The target was ClpS, the ATP-dependent Clp protease adapter protein.

Target sequence: MGNNKKDSNSNYPFASPEGEAGVQLVPKLDTPKMYKVILLNDDYTPMDFVVLVLRRFFAKTEEQATEIMLDVHKKGAGVAGVFSLEIAEMKVMQVNQFAQLNQYPLKSTLEEEA

Starting nanobody (VHH), numbered sequentially along the chain: QVQLVESGGGLVQAGGSLRLSCAASGRTDFISITGWFRQAPGKEREIVGAIFSWLTGPYYADSVRGRVTISRDYAQNTVYLQMNSLKPEDTAVYYCAAARRVPFGLLGTPESYDYWGQGTQVTVSS

Co-folded model of the target and the binder:
């Protein structure tokens, strides 16, 4: 066995990450998938609270936050921001927990960006 | 309490312009939204647009976008509705309304507003 030669890097052509890389590969490129954080309309959460959420957790100006809030009102749902999966999950949790602490039913969710 | 008084209504020919005023008095420092509504005969009261205490620019309903402008004079505590290119379908009683807080899903819902003026008639003839 000593052909560490092919082991031309003693690296591990045979050491695919178990289970996962055995056949699957690590994606060859690229940017990770991005996710939209979506706010959902409701008939109980005050407008100024929605603006506060957008300013605090999504770094929106008052003008941007108001525009997004009005869009959510008009369409039933709207995009608060776009992030990598882990960050988007954190934003959803932050929004929903903050709303719950203030006793409002405001909800957010994720959607993969195409 | 807050009192709202509309003025500036009247008869105008199609294509004309009209400026409505909503003068507010009383304890207005906690009002977060002032809206313009209208009610045509036989129809439900509908929002025309609104102005927010935290923002300079107003909101406009799609039906009037591009034809109306809402502005505020803070010194006189007055909100204006400038209407241009008027059409017969704009014939309605126009109301000013105000609220401390409105749920964002109920922005155009009259029952969400705490204070109302008595309305001013606008009639657009062909």
């Amino acid at each position: 066995m000593g052909n560490n030669k092919k082991d031309s890097n003693s690296n591990y052509p045979f050491a695919s990450p178990e289970g996962e890389a055995g056949v699957q590969l690590v994606p060859k490129l690229d940017t990770p998938k991005m996710y939209k954080v979506i706010l959902l309309n409701d008939d109980y959460t005050p407008m100024d609270f929605v603006v506060l959420v957008l300013r605090r957790f999504f770094a929106k100006t008052e003008e941007q936050a108001t525009e997004i809030m009005l869009d959510v009102h008009k369409k039933g749902a709207g995009v608060a921001g776009v992030f990598s999966l882990e960050i988007a999950e954190m934003k959803v949790m932050q929004v929903n927990q903050f709303a719950q602490l203030n006793q409002y039913p405001l909800k957010s969710t994720l959607e993969e960006e195409a | 309490q807050v009192q709202l008084v509309e003025s500036g209504g009247g008869l105008v020919q199609a294509g004309g312009s009209l400026r409505l005023s909503c003068a507010a008095s009383g304890r207005t420092d906690f009002i977060s939204i002032t809206g313009w509504f209208r009610q045509a005969p036989g129809k439900e009261r509908e929002i025309v647009g609104a102005i927010f205490s935290w923002l300079t620019g107003p909101y406009y309903a799609d039906s009037v976008r591009g034809r109306v402008t809402i502005s505020r004079d803070y010194a006189q505590n007055t909100v204006y509705l400038q209407m241009n290119s008027l059409k017969p379908e704009d014939t309605a009683v126009y109301y000013c309304a105000a609220a401390r807080r409105v749920p964002f899903g109920l922005l155009g819902t009259p029952e969400s507003y705490d204070y109302w003026g008595q309305g001013t008639q606008v009639t657009v003839s062909s």

All structures and binding outcomes here were predicted by a model, not measured.

The first trial changed the binder's phenylalanine 52 to glycine and leucine 107 to aspartate, which was predicted to leave it a far poorer binder. Phe52 in CDR2 had rested on the target's Met47, Thr66 and Leu70, and Leu107 in CDR3 on Met47 and His73. The variant had no reliable pose. Stripping hydrophobic cover from Met47 was a plausible cause, though the two replacements could not be judged separately. The starting nanobody remained the working design.

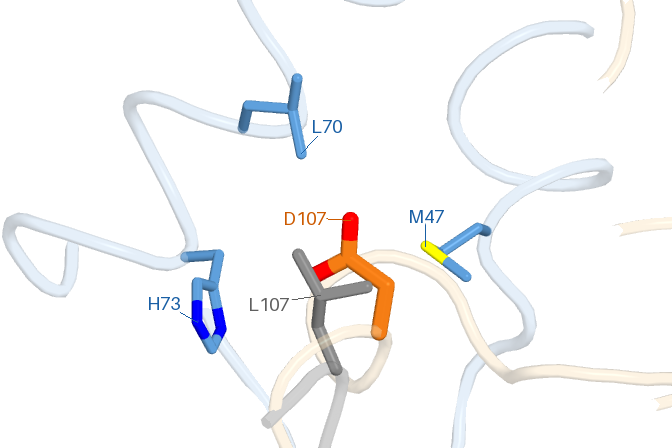
Leucine 107 to aspartate, laid onto the earlier pose near the target's Met47, Leu70 and His73, with the old side chain gray, the new one orange and target residues blue. Dashes in these pictures mark polar contacts in a single prediction; the description keeps to bonds found in a majority of the models.

In the glycine 105 to tyrosine variant, predicted binding was much weaker than in the working design. This CDR3 glycine had made a backbone-to-backbone hydrogen bond with the target's Asp42. The model could not place the variant with confidence, perhaps because a side chain here disturbed how the loop lay against the target.

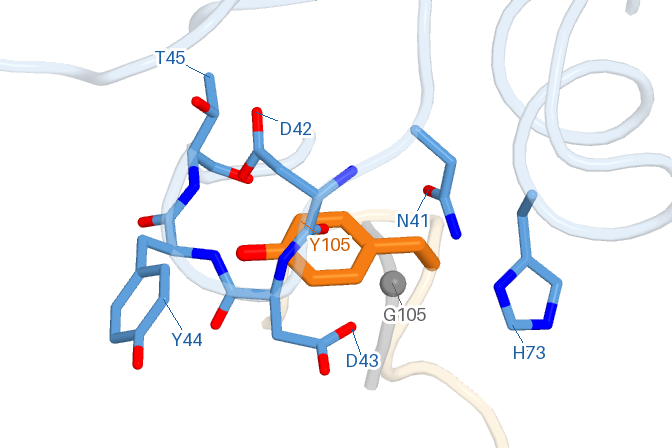
Glycine 105 to tyrosine, laid onto the earlier pose near the target's Asn41, Asp42 and Asp43.

With leucine 55 to tryptophan and glycine 105 to serine, the binder's modelled grip was far worse. Leu55 in CDR2 had leaned on the target's Glu63 and Thr66, while Gly105 had bonded to Asp42. No dependable pose emerged, so the trouble could have come from the bulky indole, the loss of glycine's backbone freedom, or both.

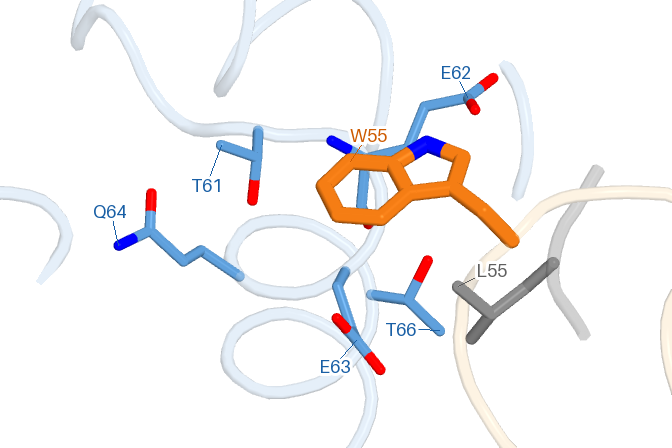
Leucine 55 to tryptophan, laid onto the earlier pose near the target's Glu62, Glu63 and Thr66.

Per the model, glycine 105 to aspartate together with leucine 107 to asparagine lowered affinity sharply. Again the complex had no convincing pose. The pair would have brought a negative charge near the target's Asp42 and Asp43, and a polar amide where leucine had covered Met47 and His73. Either might have been costly.

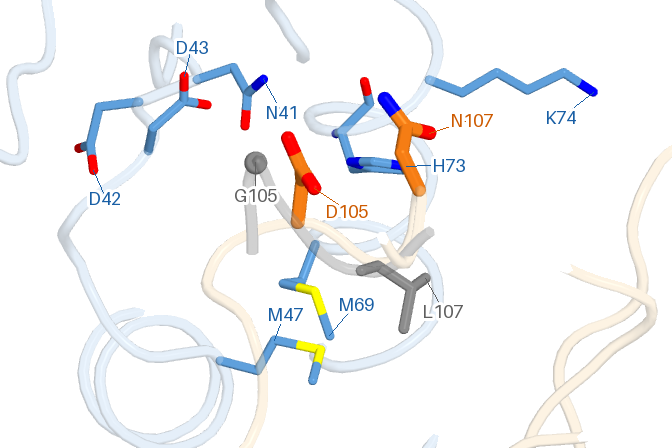
Glycine 105 to aspartate and leucine 107 to asparagine, laid onto the earlier pose near the target's Asp42, Asp43, Met47 and His73.

With tyrosine 59 to leucine, the binder was expected to bind less avidly. Both side chains at this CDR2 position lay against the target's Leu70, so the contacts did not explain the drop. The broad aromatic ring may simply have fitted that surface better.

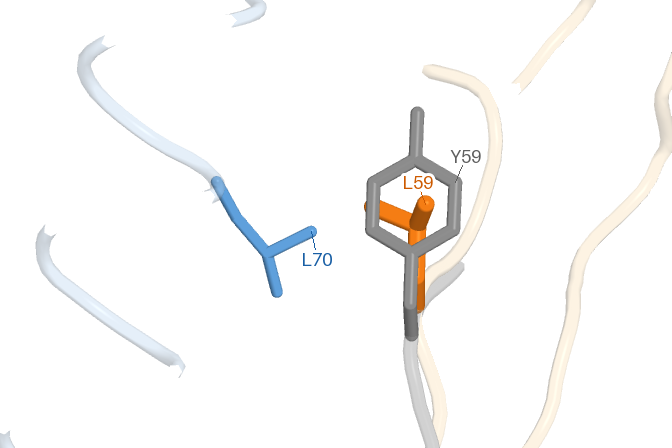
Tyrosine 59 to leucine, beside the target's Leu70.

Compared with the working design, arginine 101 to valine plus leucine 107 to serine came out far weaker in the prediction. Arg101 in CDR3 had packed against the target's Pro46, formed a salt bridge with Asp48 and hydrogen-bonded to the target's Tyr104. Valine could offer neither polar interaction, and serine had little of leucine's nonpolar surface. No trustworthy pose was found, and the blame could not be divided.

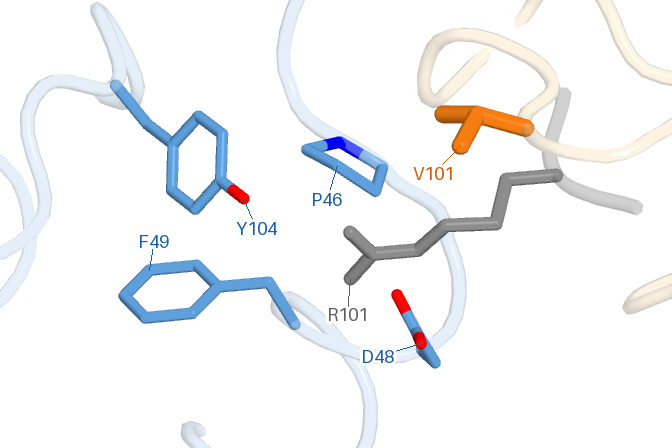
Arginine 101 to valine, near the target's Pro46, Asp48 and Tyr104.

Arginine 101 to glycine, on its own, was predicted to make a far poorer binder. The model again failed to settle on a pose. Removing the side chain that reached the target's Pro46, Asp48 and Tyr104 was enough by itself, suggesting that the arginine anchored CDR3, although glycine may also have loosened the loop.

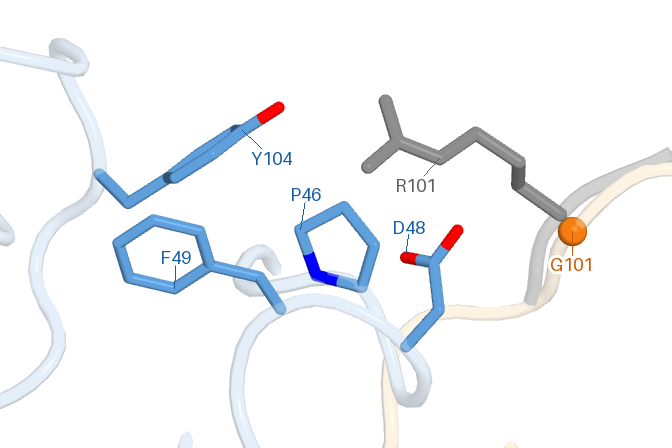
Arginine 101 to glycine, near the target's Pro46, Asp48 and Tyr104.

In the variant with glycine 57 to isoleucine and phenylalanine 104 to methionine, the computed binding was stronger, and it became the working design. Gly57 in CDR2 had made no lasting contact, whereas isoleucine reached the target's Glu63. In CDR3, methionine kept phenylalanine's packing with the target's Asn41, Val50, Met69 and Val72, along with the backbone hydrogen bonds to Thr45 and His73. It gave up packing with the target's Asp42, Thr45, Met47 and Leu106, but added it with His73. A flexible side chain may have suited this largely hydrophobic pocket, or the new CDR2 contact may have supplied the gain.

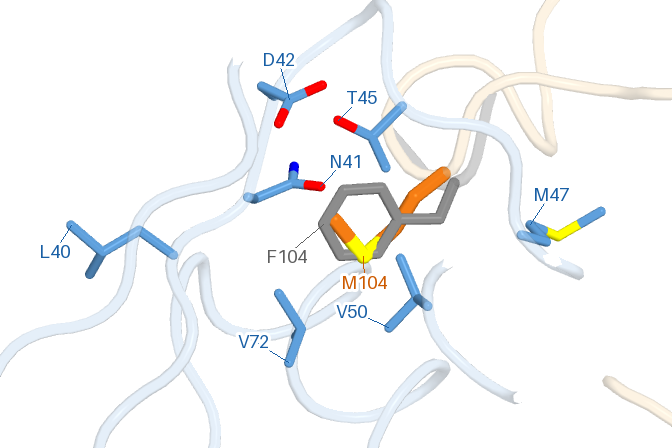
Phenylalanine 104 to methionine, among the target's Leu40, Asn41, Thr45, Val50 and Val72.

With proline 103 to glycine, the binder gripped the target less well in the model. The proline in CDR3 had sat against the target's Asp43 and Tyr44, while glycine only grazed the stretch from Asp43 to Met47. The ring probably provided both packing surface and stiffness next to the binder's Met104.

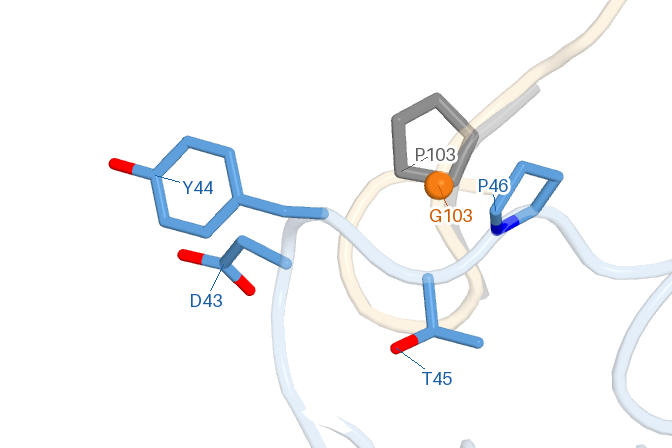
Proline 103 to glycine, beside the target's Asp43, Tyr44, Thr45 and Pro46.

Glycine 108 to proline lowered the predicted affinity. This CDR3 glycine had only brushed the target's His73, and proline packed against it, so the contacts gave no reason for the loss. Proline's restricted backbone may have suited this part of the loop poorly.

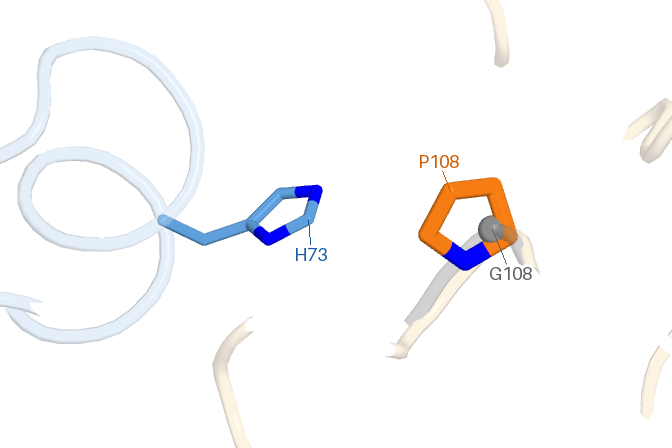
Glycine 108 to proline, beside the target's His73.

With tryptophan 54 to phenylalanine, the binder was expected to bind far less avidly. Trp54 in CDR2 had packed on the target's Asp48, Val51 and Glu62 and hydrogen-bonded to Thr66. Phenylalanine lay against Met47, Asp48 and Val51 but had no indole NH to donate. Nearby, the binder's Phe52 lost the target's Thr66 and Leu70, and its Leu55 traded Glu63 for Val51. Other new contacts, including a backbone hydrogen bond from the binder's Thr56 to the target's Glu62, did not compensate. The indole apparently helped hold CDR2 in position.

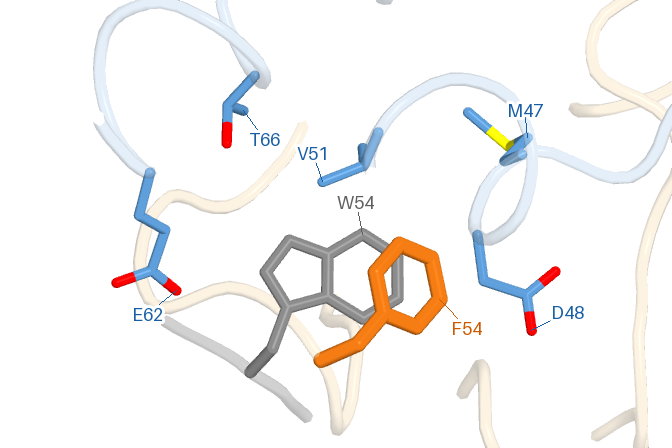
Tryptophan 54 to phenylalanine, among the target's Met47, Asp48, Val51, Glu62 and Thr66.

Against the working design, proline 58 to alanine was predicted to be stronger, and it was carried forward. Neither residue at this CDR2 position made steady contact with the target, and the binder's Trp54 even lost its packing on the target's Asp48 and Val51. The contacts did not account for the gain, which may have come from a less constrained backbone.

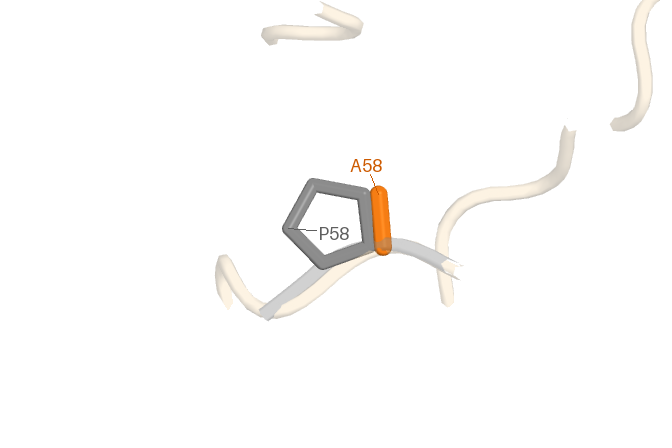
Proline 58 to alanine, with no target residue close enough to be drawn.

Arginine 101 to isoleucine was predicted to leave the nanobody a poorer binder. Isoleucine still packed on the target's Pro46 but lost the packing and salt bridge with Asp48 and the hydrogen bond to the target's Tyr104. Nonpolar bulk seemed to replace only part of what the long, charged arginine had done.

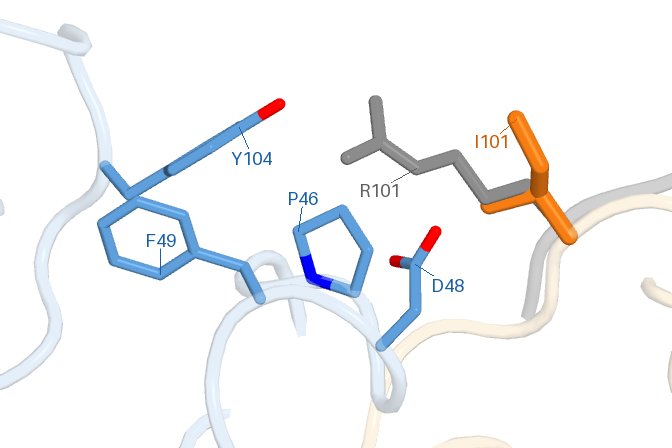
Arginine 101 to isoleucine, near the target's Pro46, Asp48 and Tyr104.

In the phenylalanine 52 to tryptophan variant, modelled binding was weaker. Both rings touched the target's Met47, Thr66, Met69 and Leu70, but the binder's Tyr59 and Met104 each lost contact with the target's His73. The larger ring may have nudged its neighbours away without reaching anything new itself.

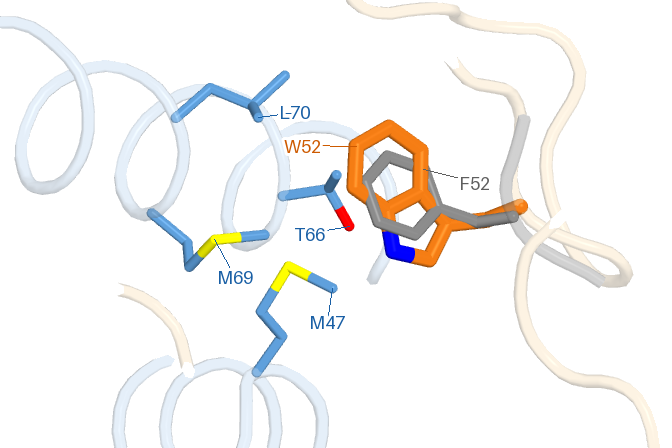
Phenylalanine 52 to tryptophan, against the target's Met47, Thr66, Met69 and Leu70.

With valine 102 to serine and glycine 105 to arginine, the predicted grip was far worse. Val102 in CDR3 had both packed on the target's Met47 and bonded to its backbone, while Gly105 had bonded to the backbone of Asp42. The variant could not be reliably placed. Altering both flanks of the binder's Met104 may have unseated the loop, but neither replacement was isolated.

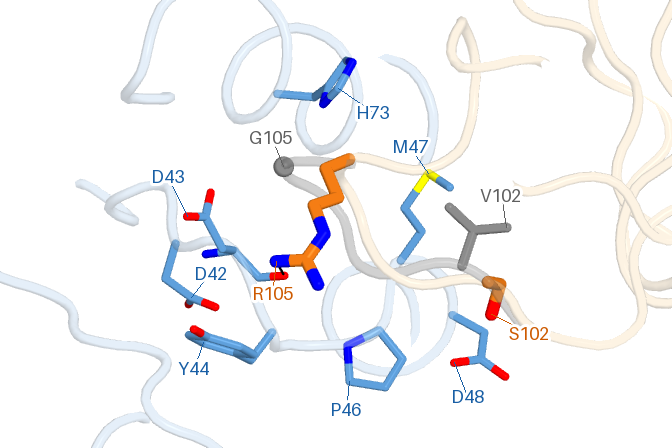
Valine 102 to serine and glycine 105 to arginine, near the target's Asp42, Asp43 and Met47.

Per the model, leucine 55 to serine boosted affinity, and this variant became the working design. Leucine had by then been resting on the target's Glu62 and Thr66, and serine kept only Thr66. Meanwhile, the binder's Trp54 gained packing on the target's Met47, Asp48 and Val51. A small polar residue beside this acidic stretch of helix probably let the tryptophan settle more fully.

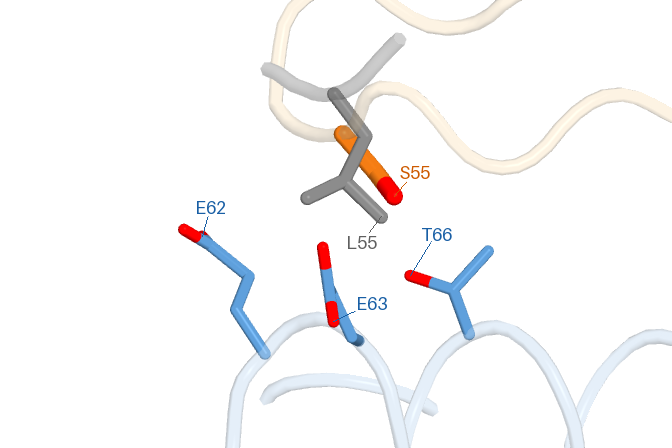
Leucine 55 to serine, near the target's Glu62, Glu63 and Thr66.

With leucine 107 to glutamate, the binder was predicted to bind much less avidly. Glutamate still touched the target's Met47 and His73 and even added a hydrogen bond to His73. However, the binder's Trp54 lost the target's Glu62, and its Tyr59 lost His73 and Lys74. Burying a charge against methionine likely cost more than the new bond returned.

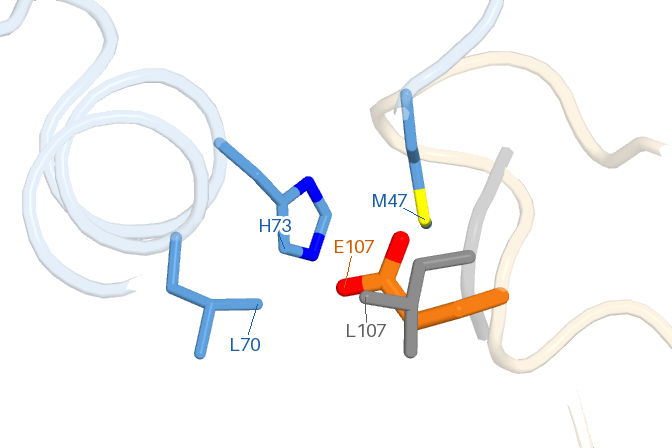
Leucine 107 to glutamate, near the target's Met47, Leu70 and His73.

Relative to the working design, tyrosine 59 to serine with glycine 105 to arginine was computed to be weaker. Tyr59 had spanned the target's Leu70, His73 and Lys74, while serine reached only Leu70. Arginine kept the backbone bond with the target's Asp42 and formed a salt bridge with Asp43, but lost glycine's bond to Asn41. The binder's Met104 shifted from the target's Met69 and His73 toward Met47, which the binder's Val102 no longer packed against. Either replacement could have outweighed the new salt bridge.

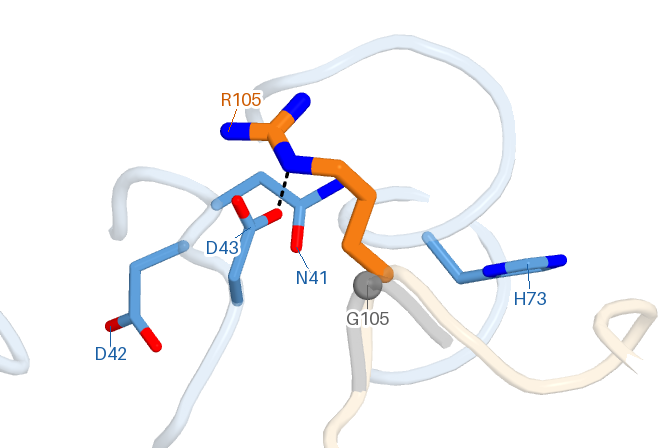
Glycine 105 to arginine, near the target's Asn41, Asp42, Asp43 and His73.

Glycine 105 to lysine was predicted to give a poorer binder. Lysine preserved the backbone hydrogen bonds to the target's Asn41 and Asp42 and added packing from Asn41 to Asp43. Yet, as in the previous trial, the binder's Val102 lost its packing on the target's Met47, and its Met104 lost Met69 and His73. A side chain here seemed to gain surface contacts at the expense of the loop's deeper fit.

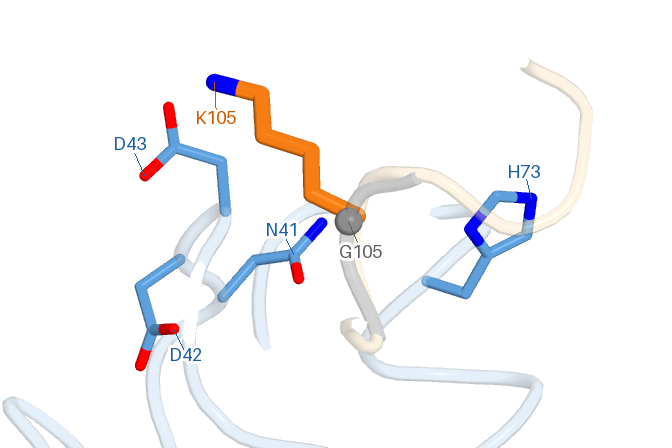
Glycine 105 to lysine, near the target's Asn41, Asp42, Asp43 and His73.

The best design overall carried leucine 55 to serine, glycine 57 to isoleucine, proline 58 to alanine and phenylalanine 104 to methionine. It had a confidently modelled interface and was predicted to bind far better than the starting nanobody.

Final sequence: QVQLVESGGGLVQAGGSLRLSCAASGRTDFISITGWFRQAPGKEREIVGAIFSWSTIAYYADSVRGRVTISRDYAQNTVYLQMNSLKPEDTAVYYCAAARRVPMGLLGTPESYDYWGQGTQVTVSS

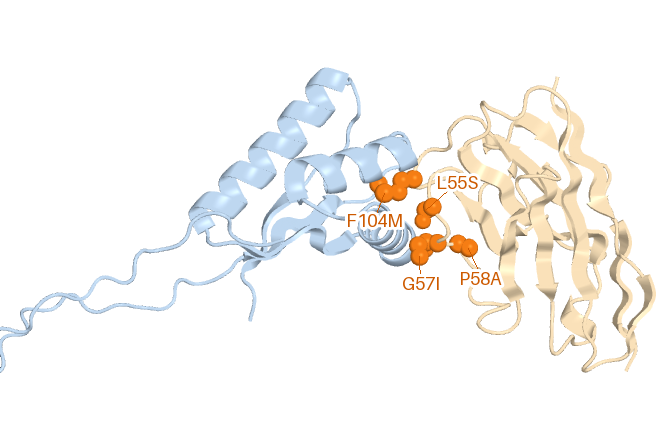
The whole final complex, with the target pale blue, the binder pale orange and the side chains that differ from the start as orange spheres.

In CDR3, the predictions favored a hydrophobic side chain at binder position 104, reaching the target's Val50, Met69 and Val72, with the surrounding backbone bonded to the target's Asn41, Asp42, Thr45 and Met47. Methionine served there in the best design, though it was never tested apart from Ile57. The binder did best with Arg101 facing the target's Asp48, a rigid Pro103, glycines at 105 and 108, and nonpolar Val102 and Leu107 covering the target's Met47.

In CDR2, they favored Phe52, Trp54 and Tyr59 along the target's helices, with the tryptophan hydrogen-bonded to the target's Thr66. Between those aromatics, the preferred design had a small serine at 55, isoleucine at 57 against the target's Glu63, Thr66 and Glu67, and alanine at 58. The predictions argued against resizing the aromatics, removing the arginine, making binder position 107 polar or charged, or adding a side chain at 105, even when a replacement brought a new hydrogen bond or salt bridge.